Reading a Nanobody Interface on an HPt Domain

The target is an HPt domain-containing protein from Sinirhodobacter, and the binder is a nanobody. Every structure and every verdict here is computed, not measured, so nobody yet knows whether any of these designs binds. Numbering simply counts along each chain.

Target sequence: MGTVSSIRIEEGVRVDPDRVLRLAARLGRIDAAHLISATRQDLIEQFARIELAVGQGDAGQAAWTAVEVERLADQVGMIGLARVARDLQDCCARDDRPALEAVTARLIRIGERSLSAMGVLAGRRG

Starting design: QVQLVESGGGSVQAGGSLRLSCAASGNIPDNLVIGWFRQGPGKEREGVASILLSKDITYYTDSVKGRFTISQDNAKNTIYLQMNSLKPEDTAMYFCAGMEFNPDAYLDVSKFDYWGRGTQVTVSS

Computed backbone of the complex, before any changes:
Amino acid sequence: MGTVSSIRIEEGVRVDPDRVLRLAARLGRIDAAHLISATRQDLIEQFARIELAVGQGDAGQAAWTAVEVERLADQVGMIGLARVARDLQDCCARDDRPALEAVTARLIRIGERSLSAMGVLAGRRG
Amino acid sequence: QVQLVESGGGSVQAGGSLRLSCAASGNIPDNLVIGWFRQGPGKEREGVASILLSKDITYYTDSVKGRFTISQDNAKNTIYLQMNSLKPEDTAMYFCAGMEFNPDAYLDVSKFDYWGRGTQVTVSS
Repeated sequence: MGTVSSIRIEEGVRVDPDRVLRLAARLGRIDAAHLISATRQDLIEQFARIELAVGQGDAGQAAWTAVEVERLADQVGMIGLARVARDLQDCCARDDRPALEAVTARLIRIGERSLSAMGVLAGRRG
Repeated sequence: QVQLVESGGGSVQAGGSLRLSCAASGNIPDNLVIGWFRQGPGKEREGVASILLSKDITYYTDSVKGRFTISQDNAKNTIYLQMNSLKPEDTAMYFCAGMEFNPDAYLDVSKFDYWGRGTQVTVSS
């Protein structure tokens, strides 16, 4: 059953501007900017935790941390990152070390690009 | 509040198996984590395994990996701990516990808010 792998396409970085607008409308611009900044810092920490867990062979910890990455990404509209975080959760359930390492590398790459894109949006408001 | 009731404890000889059940009821939050903890005679309570119910994500302490399996039957609001290849050092009172998901805590006793009364597991040599 290899049909899924034959149709995979590398995802681009996507940030949902409507989610950012809804945060600002609900919280006010200053509080929304604070939330976004705090979320960026949390994500940086979670990426480091995932890399460490995967390097140590701790798929349980990696999956647990990926749940938090997904939650944080959804909160601020980082759609692409949330999707890769779900892929990592699924990958942790399989006994396929190269796949787990590949998805982890993709999560870090997409995560860094997503953080950069969100930083630009926050700077425009500031 | 979440109420938790354990069952399935008992006595077995080393190498045997038992399955514990934890019935959850009450106002169950969407992000509930259920954990199994155990406390041996004269020892501190320690985490065994946990499961995030909404996503079926599990975590195990090293001493039980490969021997114990945590699982759920969502239709019955019941969480199971299948314990295989039991050893005398697995003898303990086993507790079902609950918390809302916490990214920094997988099996930290101090983070779990809801507790059952426990069920005794005894493994003889």

In its modelled pose, the starting design lays all three binding loops (CDRs) across helices of the target, centred on the target's Trp64. Val33 in CDR1 touches that ring. In CDR2, Leu52 rests on Val67, Lys55 forms a salt bridge with Glu70, Ile57 sits against Ala63 and Gln89, and Tyr59 covers Gly60, Gln61 and Trp64. In CDR3, Phe101 and Tyr106 also lean on Trp64, the backbones of Asn102 and Ala105 hydrogen-bond to it, Pro103 meets Glu68, and Asp104 pairs with Arg49. Each mutant below is compared with the current lead, and replaces it only if predicted to be better.

1. Ala105, in CDR3, reaches the target's Trp64 through a backbone hydrogen bond. What happens when A105I gives it a larger, greasier side chain?

Prediction: the change is harmless, with no clear gain, so the starting design remains the current lead. The backbone bond to Trp64 persists. That bond doesn't depend on the side chain, which probably explains the small effect.

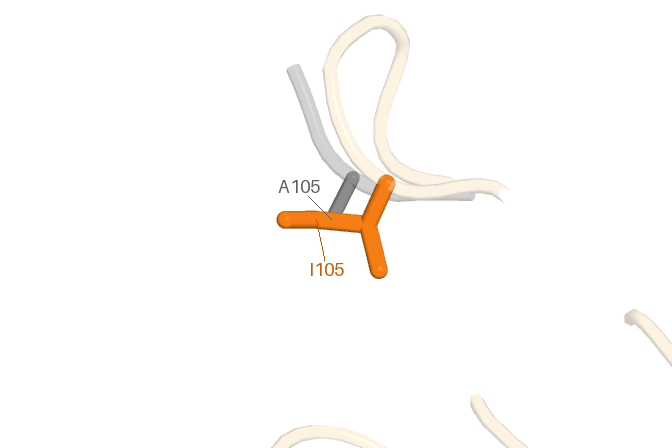
Close-up of A105I, old side chain gray and new one orange; target residues are blue in these views, but none is close enough to be drawn. Only one of the repeated predictions is pictured each time, with dashes for its possible hydrogen bonds; some don't hold up in repeat predictions, and the text doesn't count them.

2. Tyr59, in CDR2, lies over the target's Gly60, Gln61 and Trp64. Can Y59L, which trades the ring for a smaller apolar chain, hold the same patch?

Prediction: this mutant is helpful, and becomes the current lead. Leu59 touches the same three residues, so the contact list doesn't explain the gain; it shows only that an apolar chain without a ring can serve here.

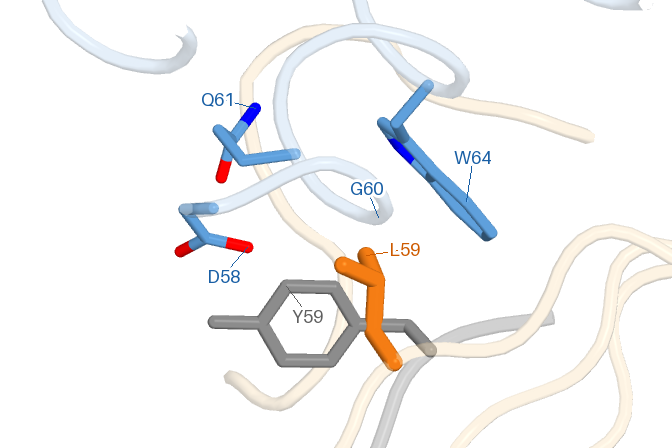
Close-up of Y59L beside the target's Asp58, Gly60, Gln61 and Trp64.

3. Four changes come together: T58V, L59E, F101H and P103L. Thr58 only grazes Gly60, Leu59 covers Gly60, Gln61 and Trp64, Phe101 rests on Trp64 and Val67, and Pro103 meets Glu68 while its backbone bonds to Arg49. Does the interface tolerate the set?

Prediction: it is very harmful, and the current lead stays. The model no longer places the binder with confidence, so no new contacts can be read. Putting a charged Glu59 where Leu59 met Trp64 may contribute, but the four effects can't be separated.

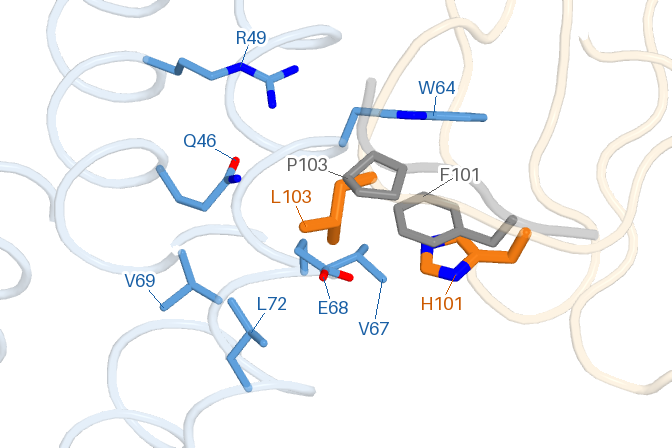
Close-up of F101H and P103L, laid onto the earlier design's pose, near the target's Gln46, Arg49, Trp64, Val67, Glu68, Val69 and Leu72.

4. The next mutant combines V33W, T58L, L59V and N102G. Val33 touches Trp64, Thr58 grazes Gly60, Leu59 spans Gly60, Gln61 and Trp64, and the backbone of Asn102 bonds to Trp64. Three of the new residues are apolar; is that enough?

Prediction: no, the set is very harmful and is dropped. The pose becomes unreliable. Val59 is shorter than Leu59 and may cover less of the patch, though any of the four could be responsible.

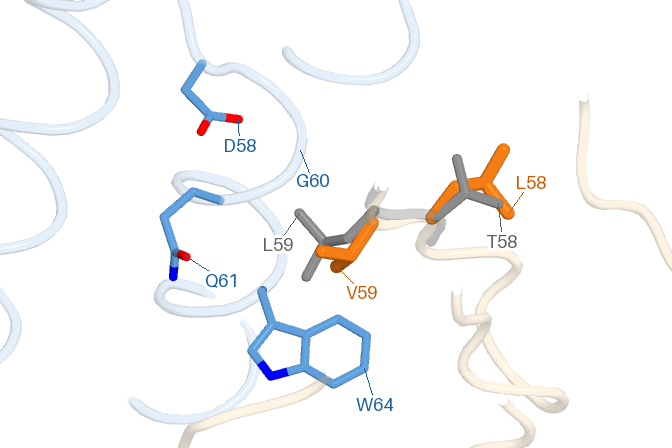
Close-up of T58L and L59V, laid onto the earlier design's pose, near the target's Asp58, Gly60, Gln61 and Trp64.

5. Now K55S, I57L, L59A and P103L are made at once. Lys55 pairs with Glu70 and hydrogen-bonds to Gln89, Ile57 touches Ala63, Trp64 and Gln89, Leu59 covers its usual patch, and Pro103 sits by Glu68 with a backbone bond to Arg49. What survives?

Prediction: the combination is very harmful, so the current lead is unchanged. No dependable placement remains. Ser55 carries no positive charge to pair with Glu70, one plausible loss among several.

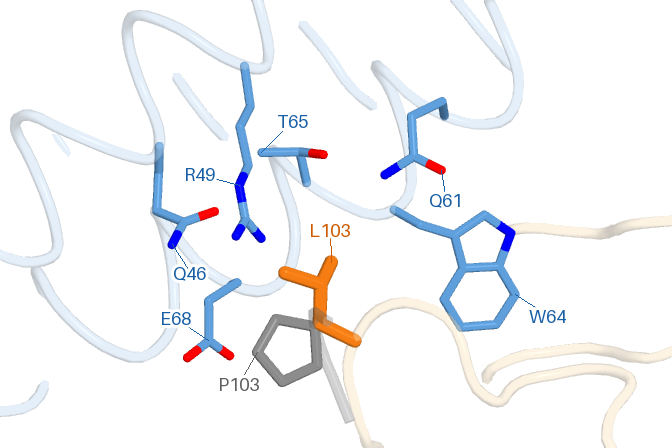
Close-up of P103L near the target's Gln46, Arg49, Gln61, Trp64, Thr65 and Glu68.

6. Asn102 meets Trp64 through its backbone alone. Does its side chain matter, then, when N102H swaps it for an imidazole ring?

Prediction: the mutant is harmful, though not drastically, and isn't kept. The backbone bond survives, while Leu59 loses its contact with Gln61. His102 is bulkier than Asn102 and may disturb the surrounding fit, but the contacts don't show how.

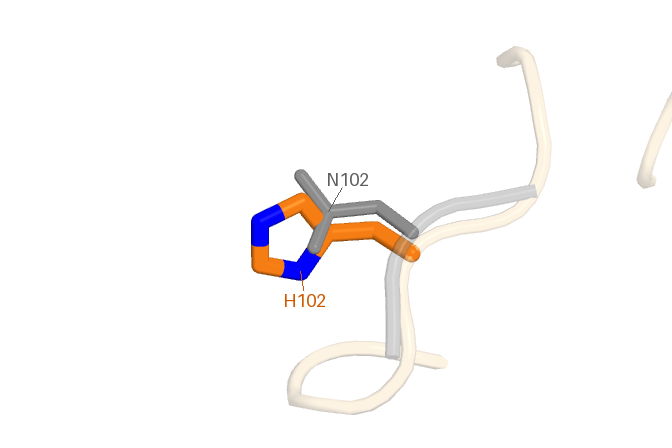
Close-up of N102H, with no target residue close enough to be drawn.

7. T58R, L59N, F101L and N102R arrive together. Thr58 grazes Gly60, Leu59 covers Gly60, Gln61 and Trp64, Phe101 lies on Trp64 and Val67, and Asn102 gives its backbone bond to Trp64. Can polar and charged groups take over part of this surface?

Prediction: the set is very harmful, and the current lead holds. The model loses its grip on the pose. Asn59 is polar where Leu59 offered an apolar surface to Trp64, a possible factor that this group can't isolate.

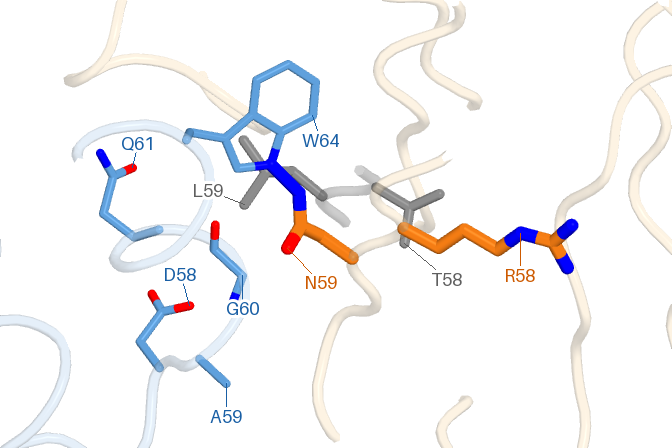
Close-up of T58R and L59N near the target's Asp58, Ala59, Gly60, Gln61 and Trp64.

8. Asn102 is changed alone again, this time by N102L, an apolar residue of similar size. Its backbone bond to Trp64 is the contact at stake. Is losing the polar side chain tolerated?

Prediction: it is very harmful, more so than His102, and the mutant is set aside. Yet the backbone bond to Trp64 is still there, so the listed contacts don't explain the drop. Perhaps a polar side chain suits this position better.

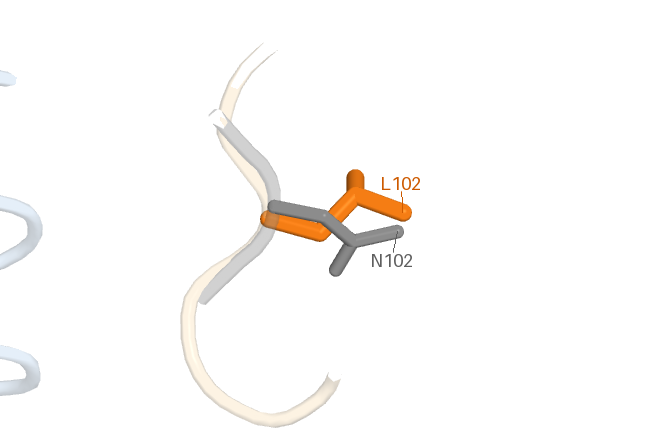
Close-up of N102L, with no target residue close enough to be drawn.

9. Phe101 rests on the target's Trp64 and Val67. F101L, on its own, keeps the position apolar but removes the ring. Is greasiness sufficient?

Prediction: no, this single change is very harmful, and the current lead stays. The binder can't be placed reliably. Since Leu101 is still apolar, the likely loss is the broad aromatic face against Trp64.

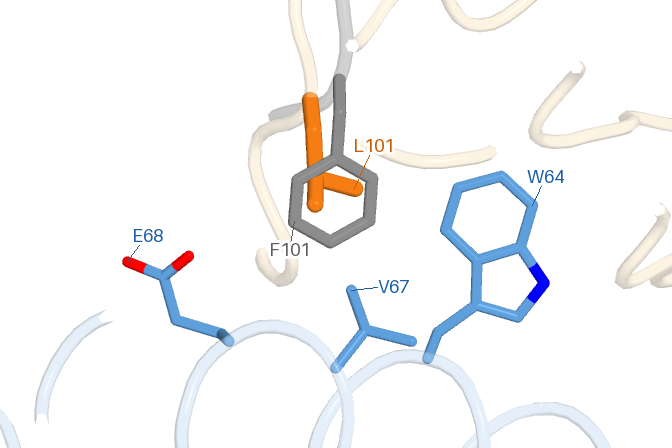
Close-up of F101L near the target's Trp64, Val67 and Glu68.

10. Asp104 forms a salt bridge with the target's Arg49. D104Y gives up that charge pair for a large aromatic side chain with a hydroxyl. Is the trade worthwhile?

Prediction: it is helpful, and the mutant becomes the current lead. Tyr104 lies against Glu45 and Arg49 and hydrogen-bonds to Gln46. Its larger side chain probably gains more than the lost charge pair gave.

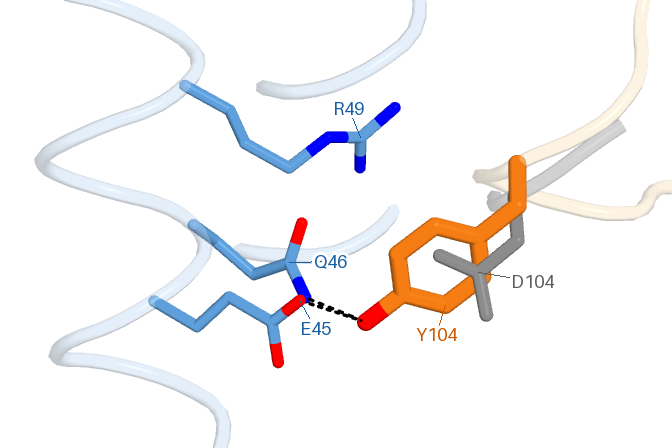
Close-up of D104Y near the target's Glu45, Gln46 and Arg49.

11. I57E, F101Y, Y104K and Y106V are combined. Ile57 touches Ala63 and Gln89, Phe101 meets Trp64 and Val67, Tyr104 holds Glu45, Gln46 and Arg49, and Tyr106 covers Gln61 and Trp64, with a hydrogen bond to Gln61. How does this mutant fare?

Prediction: very harmful, and it goes no further. The pose can't be trusted. Lys104 would bring positive charge towards Arg49, which may hurt, but the blame can't be assigned within the group.

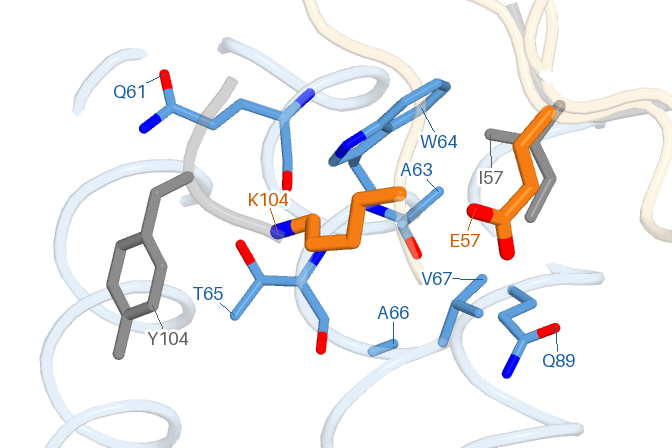
Close-up of I57E and Y104K, laid onto the earlier design's pose, near the target's Gln61, Ala63, Trp64, Thr65, Ala66, Val67 and Gln89.

12. Ile57 sits against Ala63 and Gln89. I57L keeps the same atoms in a different branching pattern. Does shape alone matter?

Prediction: the change is harmful, to a moderate degree, so the current lead remains. Leu57 touches Ala63 and Trp64 but not Gln89. Ala105 gains a backbone bond to Trp64, while Tyr106 loses its hydrogen bond to Gln61, and that lost polar contact may be part of the cost.

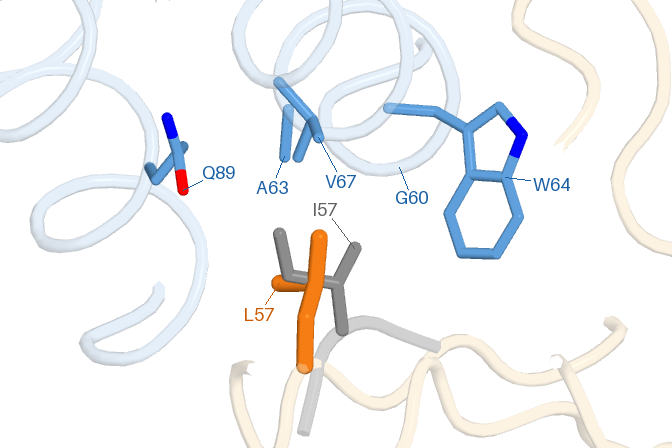
Close-up of I57L near the target's Gly60, Ala63, Trp64, Val67 and Gln89.

13. Ile34, in CDR1, has no steady contact with the target. What does I34V, a trim to a slightly smaller apolar residue, do?

Prediction: it is harmless, and the current lead is retained. Val34 makes no steady contact either, which fits a mild swap away from the interface.

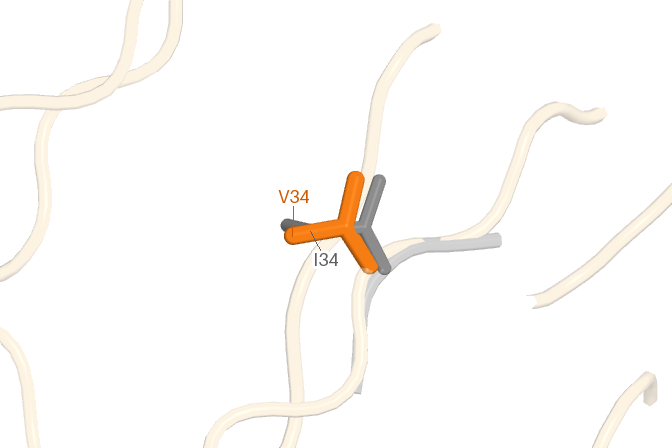
Close-up of I34V, with no target residue close enough to be drawn.

14. F101P, N102Y, A105G and Y106G reshape CDR3. Phe101 meets Trp64 and Val67, Asn102 gives a backbone bond to Trp64, Ala105 just brushes Trp64, and Tyr106 covers Gln61 and Trp64 and hydrogen-bonds to Gln61. Can the loop still do its job?

Prediction: the set is very harmful and is discarded. No trustworthy pose emerges. Two aromatic rings facing Trp64 are gone, a likely but unisolated cause.

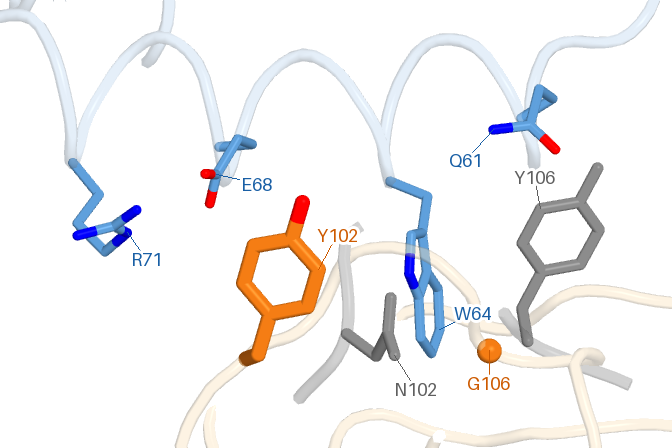
Close-up of N102Y and Y106G near the target's Gln61, Trp64, Glu68 and Arg71.

15. I57L returns, joined by N102S, Y104I and Y106R. Ile57 touches Ala63 and Gln89, Asn102 bonds to Trp64 by its backbone, Tyr104 holds Glu45, Gln46 and Arg49, and Tyr106 covers Gln61 and Trp64. Do the partners offset or deepen the effect of Leu57?

Prediction: the combination is very harmful, worse than I57L alone, and the current lead stands. Its placement is uncertain. Ile104 has no side-chain group to hydrogen-bond with Gln46, which may add to the damage.

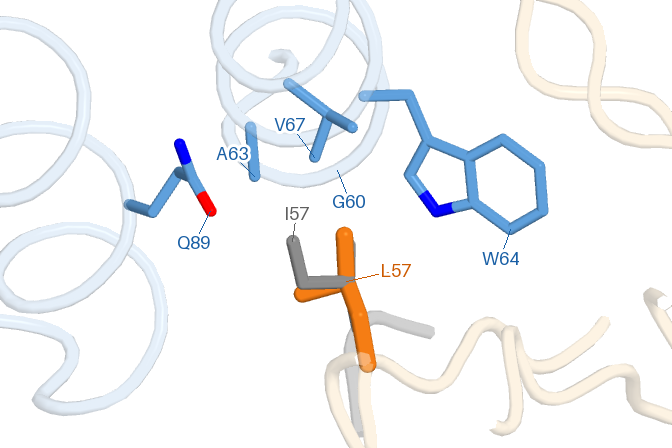
Close-up of I57L near the target's Gly60, Ala63, Trp64, Val67 and Gln89.

16. S50G, I57V, T58I and Y106F are all modest. Ser50 brushes Trp64, Ile57 touches Ala63 and Gln89, Thr58 grazes Gly60, and Tyr106 covers Gln61 and Trp64 with a hydrogen bond to Gln61. Do small edits add up to a small effect?

Prediction: no, together they are very harmful, and the mutant is rejected. Much of the interface persists: Val57 meets Ala63 and Trp64, and Phe106 still covers Gln61 and Trp64. Phe106 lacks the hydroxyl that bonded to Gln61, a possible reason, though the contacts hardly account for so large a drop.

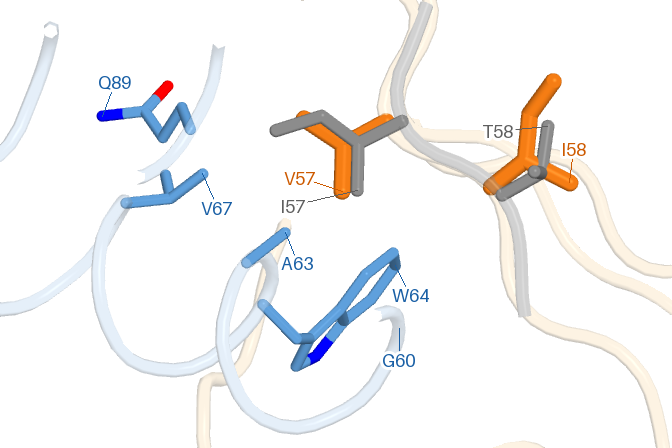
Close-up of I57V and T58I near the target's Gly60, Ala63, Trp64, Val67 and Gln89.

17. I57V is now tested alone. Ile57 still rests on Ala63 and Gln89. Is the shorter side chain a problem by itself?

Prediction: it is harmless, and the current lead doesn't change. Val57 touches Ala63 and Trp64 instead, staying apolar against an apolar patch. This change alone therefore doesn't account for the previous mutant's failure.

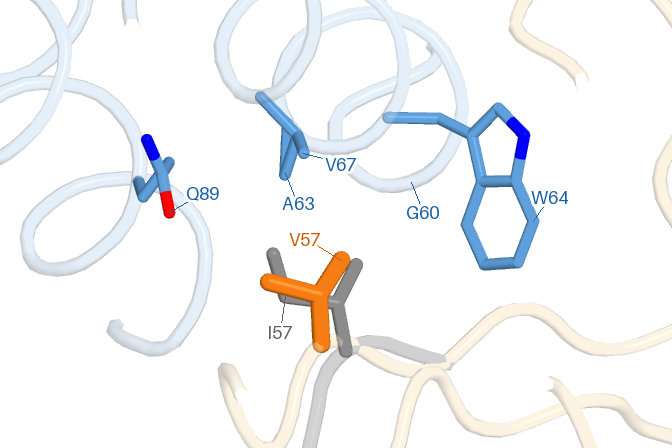
Close-up of I57V near the target's Gly60, Ala63, Trp64, Val67 and Gln89.

18. I34V, I57V, L59Y and A105I are joined, the third restoring the original Tyr59. Ile34 has no steady contact, Ile57 meets Ala63 and Gln89, Leu59 covers Gly60, Gln61 and Trp64, and Ala105 brushes Trp64. What do they do together?

Prediction: the set is helpful, and it becomes the current lead. Val57 now reaches Ala63, Trp64, Val67 and Gln89, Tyr59 covers Gly60 and Trp64, and the backbone of Ile105 bonds to Trp64. Tyr106 exchanges its hydrogen bond to Gln61 for one to Arg49, and Leu52 loses Trp64. Wider contact around Val57 may help, but the credit can't be divided.

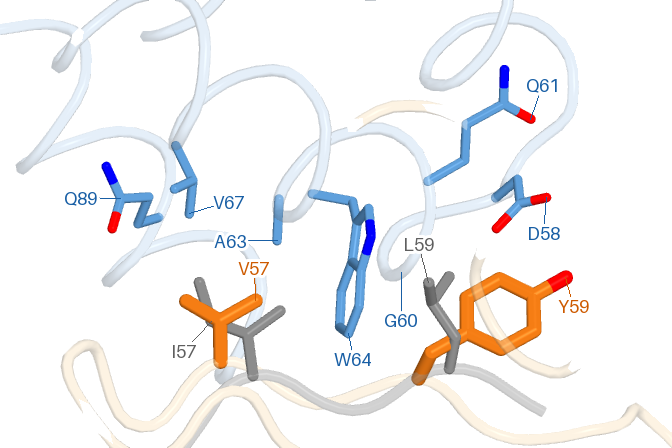
Close-up of I57V and L59Y near the target's Asp58, Gly60, Gln61, Ala63, Trp64, Val67 and Gln89.

This last mutant is the overall best, and is predicted to be far better than the starting design. It differs from it by I34V, I57V, D104Y and A105I.

Final design: QVQLVESGGGSVQAGGSLRLSCAASGNIPDNLVVGWFRQGPGKEREGVASILLSKDVTYYTDSVKGRFTISQDNAKNTIYLQMNSLKPEDTAMYFCAGMEFNPYIYLDVSKFDYWGRGTQVTVSS

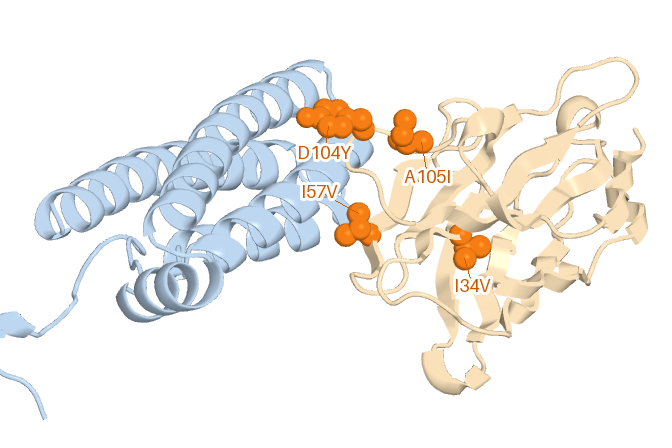
The whole final complex, target pale blue and binder pale orange, with the side chains that differ from the start as orange spheres.

What does this target want from a binder? The predictions favor aromatic and apolar side chains gathered around its Trp64, with polar contacts at the rim. Phe101 is the clearest requirement: even Leu fails there alone. Asn102 is best left as it is, since His and Leu each do harm although the backbone bond survives. Position 104 favors Tyr, which engages Glu45, Gln46 and Arg49. Position 57 accepts Ile or Val but not Leu. Position 59 works with Leu or Tyr, depending on the neighbours, while Glu, Val, Ala and Asn appear only in failed groups. Tyr106 looks worth keeping for its ring and hydroxyl, and Lys55 for its pairing with Glu70, though neither is tested alone. Pro103 is likewise unproven, as Leu there appears only in failed groups. Positions 34 and 105 tolerate modest apolar swaps. The predictions advise against removing the rings that face Trp64, placing charge in the apolar patch, or changing several contact residues at once without testing them singly.